Student: The target is a STAS/SEC14 domain-containing protein from Sphingomonas chungangi: MIERVWDEETGIIYVSGLGEWTQADVDDHYSALRRMIGDLRREGKPIRVLSDISQATRQGYAREEHILTQMRRTFRAGDRVAMVTAGASDKAYVRSIVTGLDIAVFASKLPAEMWLLLDEVGAPPPSP

The starting antibody Fv, numbered sequentially along each chain, is: VH: QVQLVQSGAELKKPGSSVKVSCKASGYNLERAIFNWVKQAPGQGLEWIGRIFRLNGKTHYNQDFKDKATLTVDKSTNTAYMELSSLRSEDTAVYYCARLLAYVLYDWGQGTLVTVSS VL: DIQMTQSPSTLSASVGDRVTITCKASENVDIYLSWYQQKPGKAPKLLIYGISYLLTGVPSRFSGSGSGTDFTLTISSLQPDDFATYYCGQSKGPPITFGQGTKVEVK

Here is the predicted structure of the unmutated complex.
């Protein structure tokens, strides 16, 4: 199951991914996410996404490659995208998968939110 | 970098009111969340409440709901706290602070309010 | 409201000492635990957020640990600049609440 919510107070799109996903789950998610992002871009708003996958299982190679394709189609330069994992082991795993994408990976939600909200050009993610 | 600059010290008589200002400067202030914190002499920190710059929404500590009124002027990025019906126990340093990711990240220099007869 | 209890209230230490301050919450505060430093006549200053994340510019001799309700701030080798009062604070839900403070003073 994958859900997405726009939080007007923070200016963050919160994504929550639970368990194992079908290709339809992923496609439906990214279709809805691209609509939401499109609306925000038309309003002149910056795109900041927190994708909480701390309750997700590892999806496997084929699903992960499909997700990467969807990310490339969805995000642009200047967007800030943070992924939140269950812990250090999963952080390292997800980091290896998203290598080559402009995505920051965190082992907990609070430093991810801190990074998304700091509007400093070139600011690195906080240390674990 | 965000800076918070507060108005100067106030000396007040019991029963009067005071309005303390907190002007924010810097970047990324559209969704600033201004918080107010009381520190009585020799005491710890007590949260009063917060106001959202974006929409004027407020959250109050129940202990301060009838004491403090929070407002914000979006055009100047200035938050205000008004304390009513001042009493001697309202003597304290009052801080404004900006909430970022559930943390009081930036702090003003504080405003001493002294209430004496 | 979530009550935060800090110990000790006062701690005498020398430069080079390892300093440990504890903070206990009356209920689970999840990751929403922060540590602040305050020097006389100055505003509090954020040191650590999310239990263990050091703010940029905070010396690595500071560390935070704990989970749920029990939290610790550690200074591995106390420096002259570290004599101050330290507060833990929780922000899981309003109201935001703080420990009563720990004053670290020269032995």

Tutor: Every structure and effect here comes from computational prediction, not measurement.

Student: In the first round, does mutating heavy leucine 100 to valine favour binding?

Tutor: It is predicted to, and the variant becomes the reference. Both side chains pack from CDR-H3 against the target's Met114, Leu117 and Leu118. The contacts don't explain the gain, though the shorter valine may fit this hydrophobic patch more comfortably.

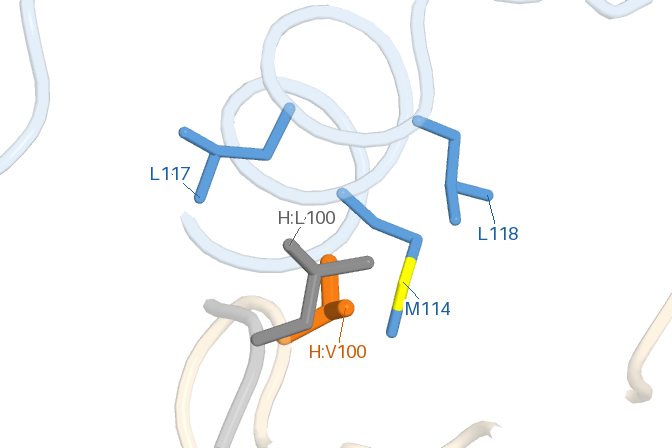
Heavy leucine 100 to valine beside target Met114, Leu117 and Leu118, with the old side chain gray, the new orange and the target blue. Throughout, dashed lines are the polar contacts of just the one model drawn; the text goes by what most predictions agree on, which may be fewer bonds.

Student: Does light tyrosine 53 to threonine give a stronger or weaker binder?

Tutor: Weaker, by prediction, so tyrosine stays. It rests against target Ser108 and Pro111, while threonine only grazes Pro111, apparently too short to replace the ring.

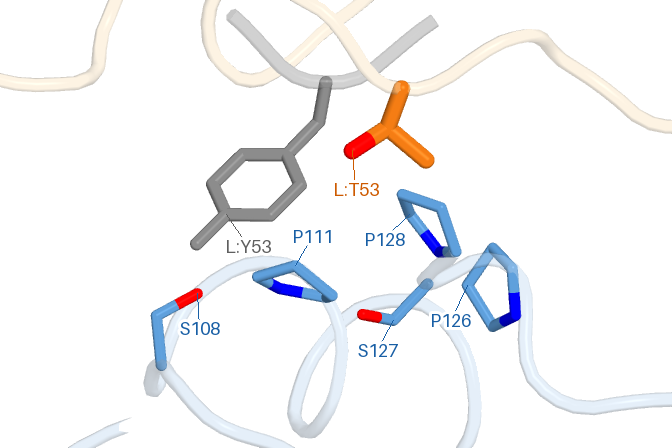
Light tyrosine 53 to threonine near target Ser108, Pro111 and Pro128.

Student: Does heavy tyrosine 27 to histidine, with light isoleucine 31 to glutamate, improve the fit?

Tutor: Yes, modelled binding improves, and both enter the reference. Heavy His27 gives up tyrosine's contact with target Glu120, while light Glu31 lies against target Leu110 as isoleucine did. These contacts offer no clear reason, and neither mutation can be credited alone.

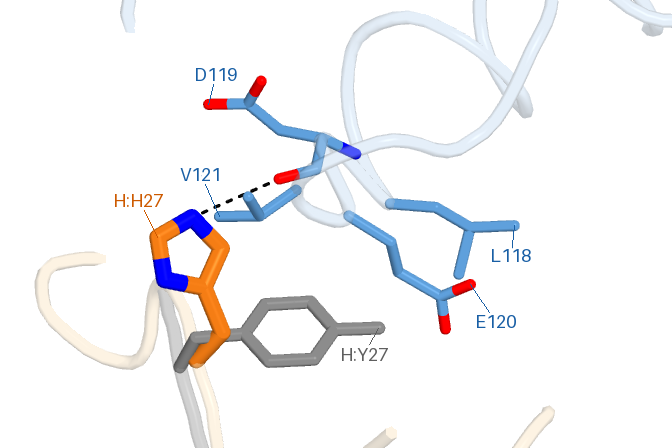
Heavy tyrosine 27 to histidine near target Asp119 and Glu120.

Student: How does affinity change with heavy valine 100 to isoleucine plus heavy alanine 101 to proline?

Tutor: Predicted affinity falls sharply. Heavy Ile100 keeps valine's partners, but heavy Pro101 trades alanine's packing on target Glu113 and Met114 for Leu117. Proline's rigid backbone may reshape the loop, though isoleucine could contribute too.

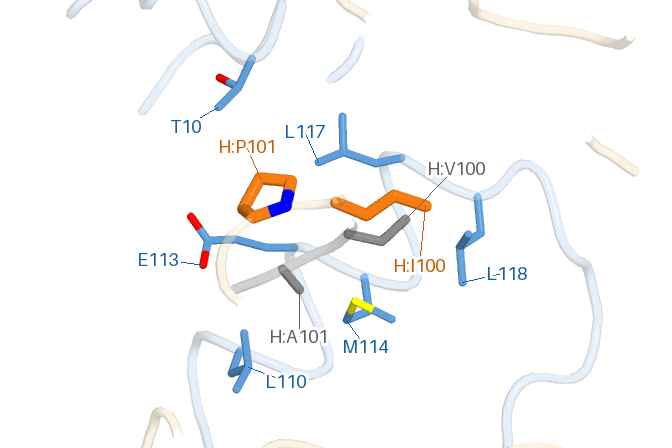
Heavy valine 100 to isoleucine and alanine 101 to proline beside target Glu113, Met114, Leu117 and Leu118.

Student: Does heavy leucine 54 to lysine favour binding?

Tutor: The prediction disfavours it. Lysine keeps this CDR-H2 position's packing on target Glu8 and adds a salt bridge, but also nears the like-charged target Lys45. An exposed salt bridge may not repay the cost of taking charged groups out of water.

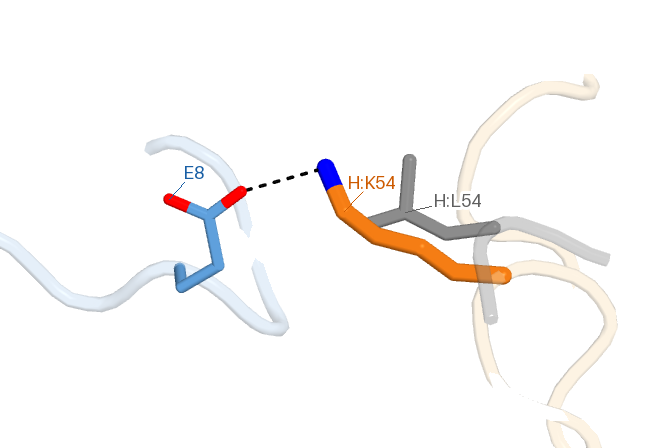
Heavy leucine 54 to lysine beside target Glu8.

Student: Is heavy lysine 57 to asparagine, with heavy alanine 101 to isoleucine, stronger or weaker than the reference?

Tutor: It is predicted to be much weaker. Heavy Asn57 loses lysine's salt bridge to target Glu9. Heavy Ile101 keeps alanine's contacts and reaches target Leu117, whose backbone loses its hydrogen bond from heavy Asn28. Lost charge pairing, crowding or both could be responsible.

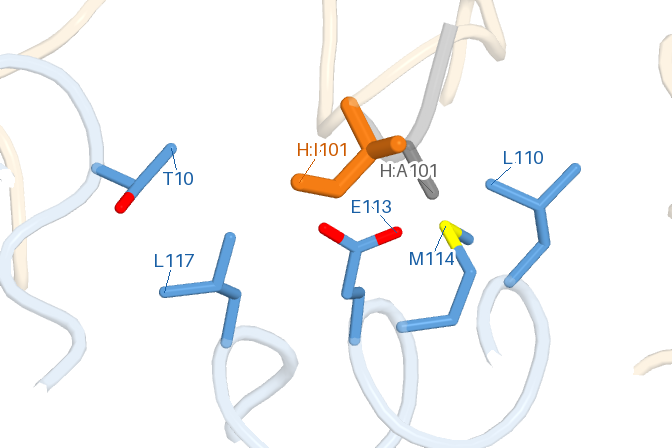
Heavy alanine 101 to isoleucine near target Glu113, Met114 and Leu117.

Student: Does light tyrosine 49 to arginine improve complementarity?

Tutor: No, modelled binding worsens greatly. This framework tyrosine covers target Leu110, Pro111 and Met114, a nonpolar surface that probably suits a ring better than a charge. The variant cannot be placed reliably, so its contacts are unknown.

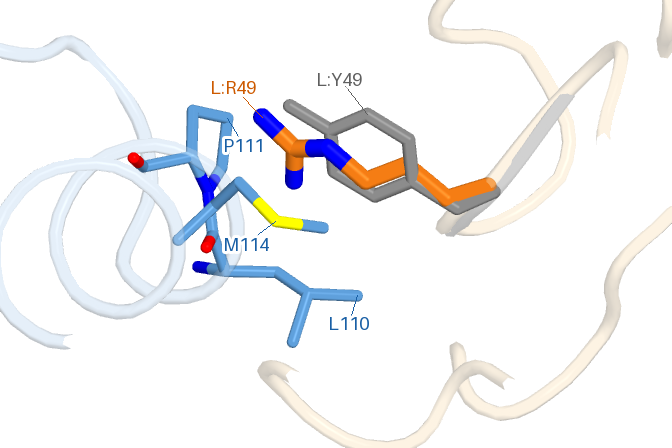
Light tyrosine 49 to arginine, overlaid on the reference pose, near target Leu110, Pro111 and Met114.

Student: What happens with heavy phenylalanine 52 to tyrosine and heavy lysine 57 to phenylalanine?

Tutor: Predicted affinity drops steeply. Heavy Tyr52 packs against and hydrogen-bonds to target Glu9, which phenylalanine only brushed. But heavy Phe57 makes no lasting contact, and the new hydrogen bond seems a poor substitute for lysine's salt bridge to that glutamate.

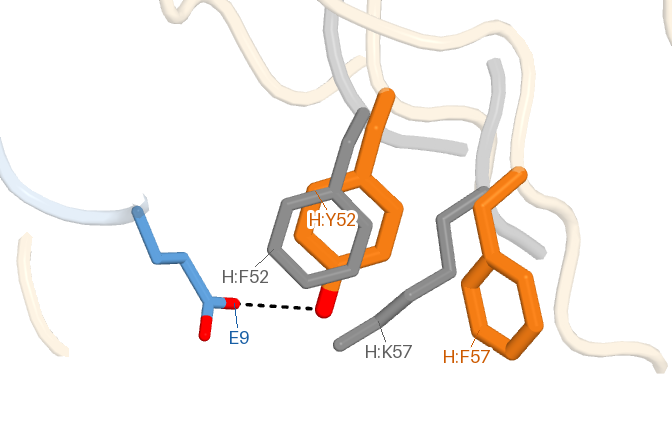
Heavy phenylalanine 52 to tyrosine and lysine 57 to phenylalanine near target Glu9.

Student: Does heavy valine 100 to methionine, with light tyrosine 49 to tryptophan, favour binding?

Tutor: The pair is predicted to disfavour it. Heavy Met100 loses target Met114, while light Trp49 keeps tyrosine's partners and adds target Pro126. Heavy Arg98 gains a salt bridge to target Asp119, but heavy Asn28 and light Tyr53 lose hydrogen bonds. The extra bulk at either site may shift the interface.

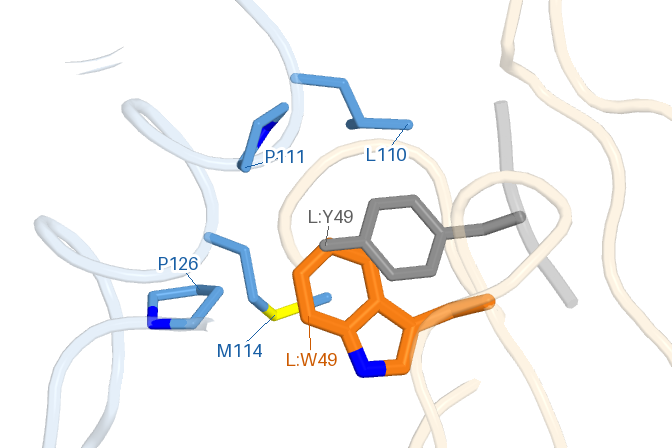
Light tyrosine 49 to tryptophan beside target Leu110, Pro111, Met114 and Pro126.

Student: Is the light tyrosine 32 to isoleucine variant stronger or weaker?

Tutor: Weaker in the model. This CDR-L1 tyrosine packs against target Leu110, which isoleucine fails to hold, suggesting that reach matters as well as hydrophobicity. Heavy Asn28 also loses its hydrogen bond, and heavy Val100 its contact with target Leu118.

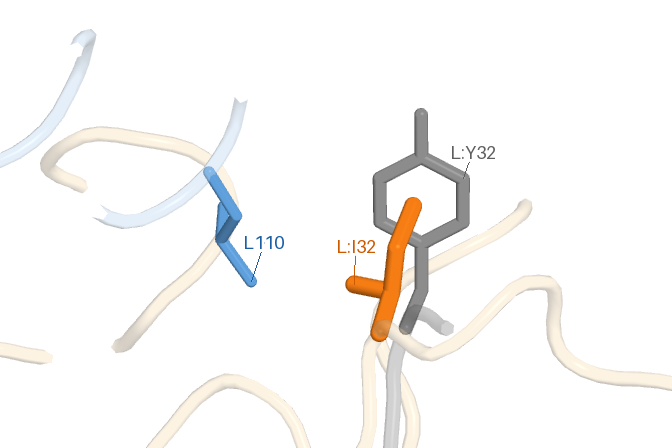
Light tyrosine 32 to isoleucine near target Leu110.

Student: Does heavy asparagine 28 to histidine, with heavy tyrosine 102 to phenylalanine, improve the fit?

Tutor: No, predicted binding worsens. Heavy His28 hydrogen-bonds to target Asp119 instead of the Leu117 backbone. Heavy Phe102 only skims target Leu110 and Glu113, where tyrosine packed against Leu110. Either change could explain the decline.

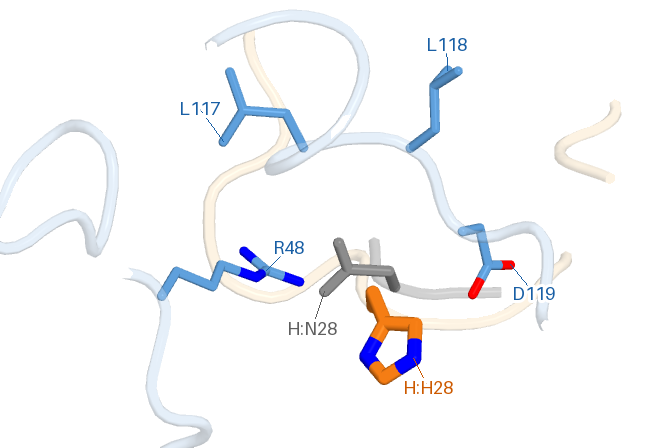
Heavy asparagine 28 to histidine near target Leu117 and Asp119.

Student: How does affinity respond to heavy tyrosine 105 to glycine plus light tyrosine 49 to leucine?

Tutor: Predicted affinity falls a long way, and no dependable pose emerges. In the reference, heavy Tyr105 covers target Met114 and Leu118, and light Tyr49 also meets Met114. Removing both rings probably strips away much hydrophobic packing, though their shares can't be separated.

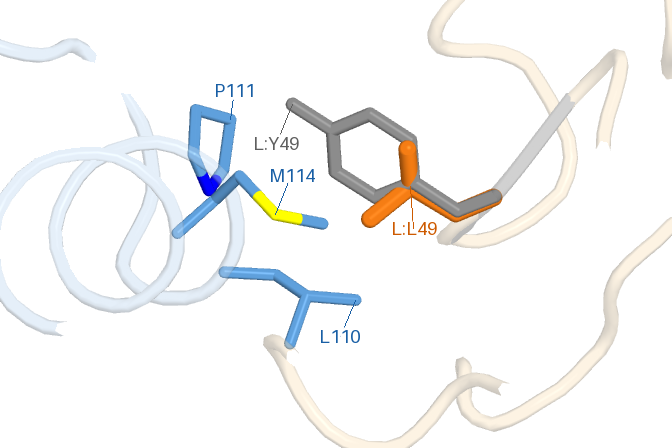
Light tyrosine 49 to leucine, overlaid on the reference pose, near target Leu110, Pro111 and Met114.

Student: Does heavy phenylalanine 52 to tyrosine alone favour or disfavour binding?

Tutor: Neither, by prediction, so the reference keeps phenylalanine. Tyrosine packs more fully against target Glu9, to no evident benefit. This points to heavy lysine 57 to phenylalanine as the source of that earlier pair's large drop.

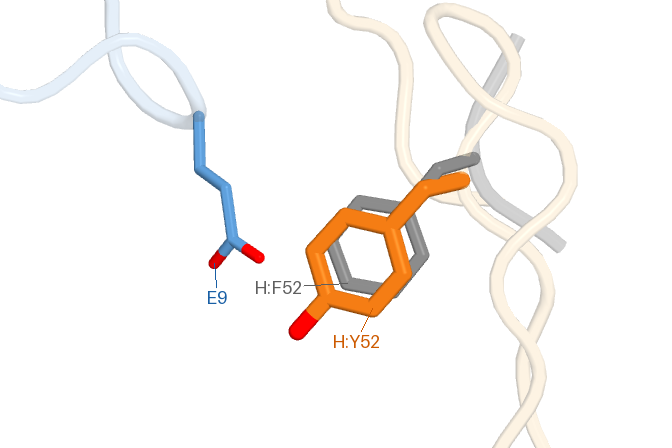
Heavy phenylalanine 52 to tyrosine beside target Glu9.

Student: Is heavy alanine 101 to asparagine stronger or weaker?

Tutor: Far weaker, the model predicts. Asparagine keeps alanine's contacts, reaches target Leu117 and hydrogen-bonds to the Leu110 backbone. However, heavy Asn28 loses its hydrogen bond and heavy Tyr102 leaves target Leu110. Together with the proline and isoleucine variants, this suggests little room for anything larger than alanine.

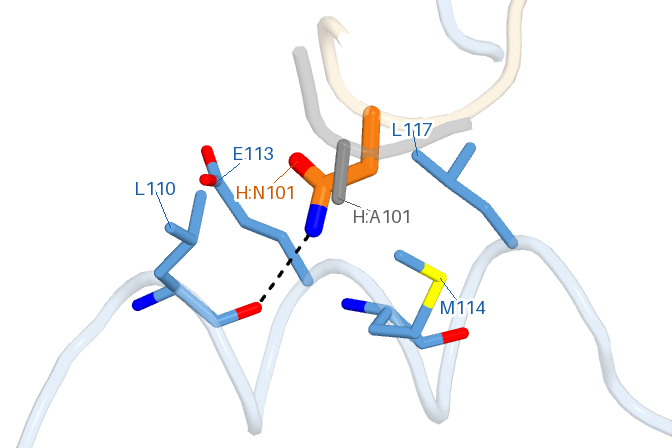
Heavy alanine 101 to asparagine beside target Leu110, Glu113, Met114 and Leu117.

Student: Does light glutamate 31 to asparagine, with light glycine 50 to alanine, improve complementarity?

Tutor: Yes, predicted binding improves, and both join the reference. Light Asn31 leaves target Leu110 to hydrogen-bond with target Ser108, while light Tyr53 loses its bond to that serine. Light Ala50 packs against the leucine, which glycine scarcely reached. Replacing a charge beside that leucine with a methyl group plausibly helps, but neither mutation is isolated.

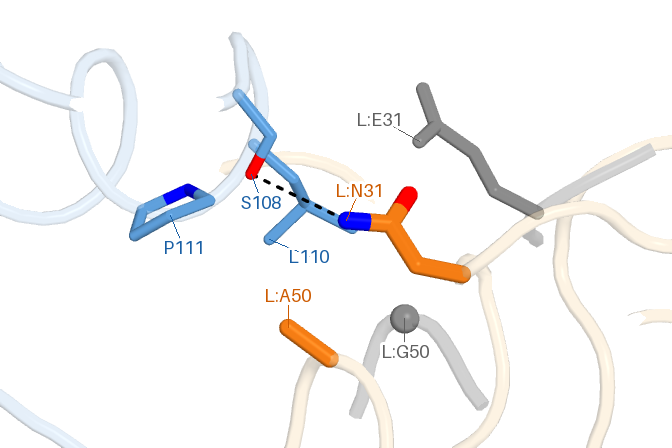
Light glutamate 31 to asparagine and glycine 50 to alanine near target Ser108, Leu110 and Pro111.

Student: On this reference, what does heavy leucine 54 to lysine do to affinity?

Tutor: Predicted affinity falls, so leucine stays. Lysine again adds a salt bridge to its packing on target Glu8, this time without a close approach to target Lys45. Repulsion therefore seems insufficient to explain both results, and leucine may simply pack better.

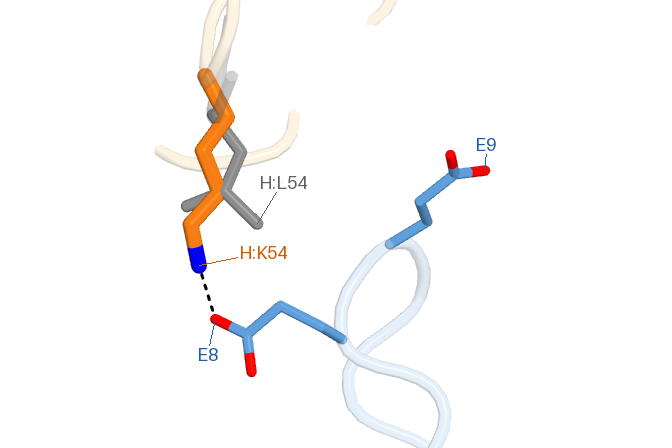
Heavy leucine 54 to lysine near target Glu8 and Glu9.

Student: Which design is best overall?

Tutor: The one carrying heavy His27 and Val100 with light Asn31 and Ala50. Its predicted binding is far better than the start's, with moderate confidence in the interface. Its sequence is: VH: QVQLVQSGAELKKPGSSVKVSCKASGHNLERAIFNWVKQAPGQGLEWIGRIFRLNGKTHYNQDFKDKATLTVDKSTNTAYMELSSLRSEDTAVYYCARLVAYVLYDWGQGTLVTVSS VL: DIQMTQSPSTLSASVGDRVTITCKASENVDNYLSWYQQKPGKAPKLLIYAISYLLTGVPSRFSGSGSGTDFTLTISSLQPDDFATYYCGQSKGPPITFGQGTKVEVK

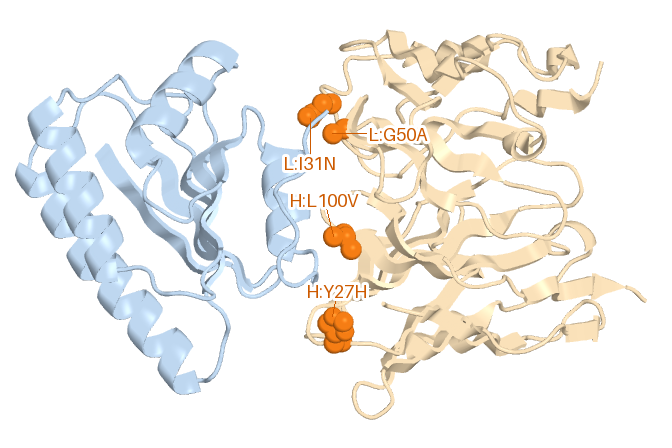
The final complex, with the target pale blue, the binder pale orange and side chains that differ from the start as orange spheres.

Student: What does this target want from a binder?

Tutor: The predictions favour close nonpolar packing over the target's Leu110, Pro111, Met114, Leu117 and Leu118. That means compact residues at the centre, heavy Val100 and Ala101, surrounded by tyrosines at light 32, 49 and 53 and probably heavy 105. Light Ala50 against target Leu110 and light Asn31 bonding to target Ser108 are supported as a pair.

Around that patch, they favour a positive charge at heavy 57 for target Glu9, leucine over lysine at heavy 54, and probably heavy Asn28 for its bond to the target's Leu117 backbone. Heavy 52 accepts phenylalanine or tyrosine.

They argue against enlarging heavy 101, putting arginine at light 49 or shrinking the contacting tyrosines. An added salt bridge or hydrogen bond is no guarantee of better predicted binding, especially when existing contacts are lost along the way.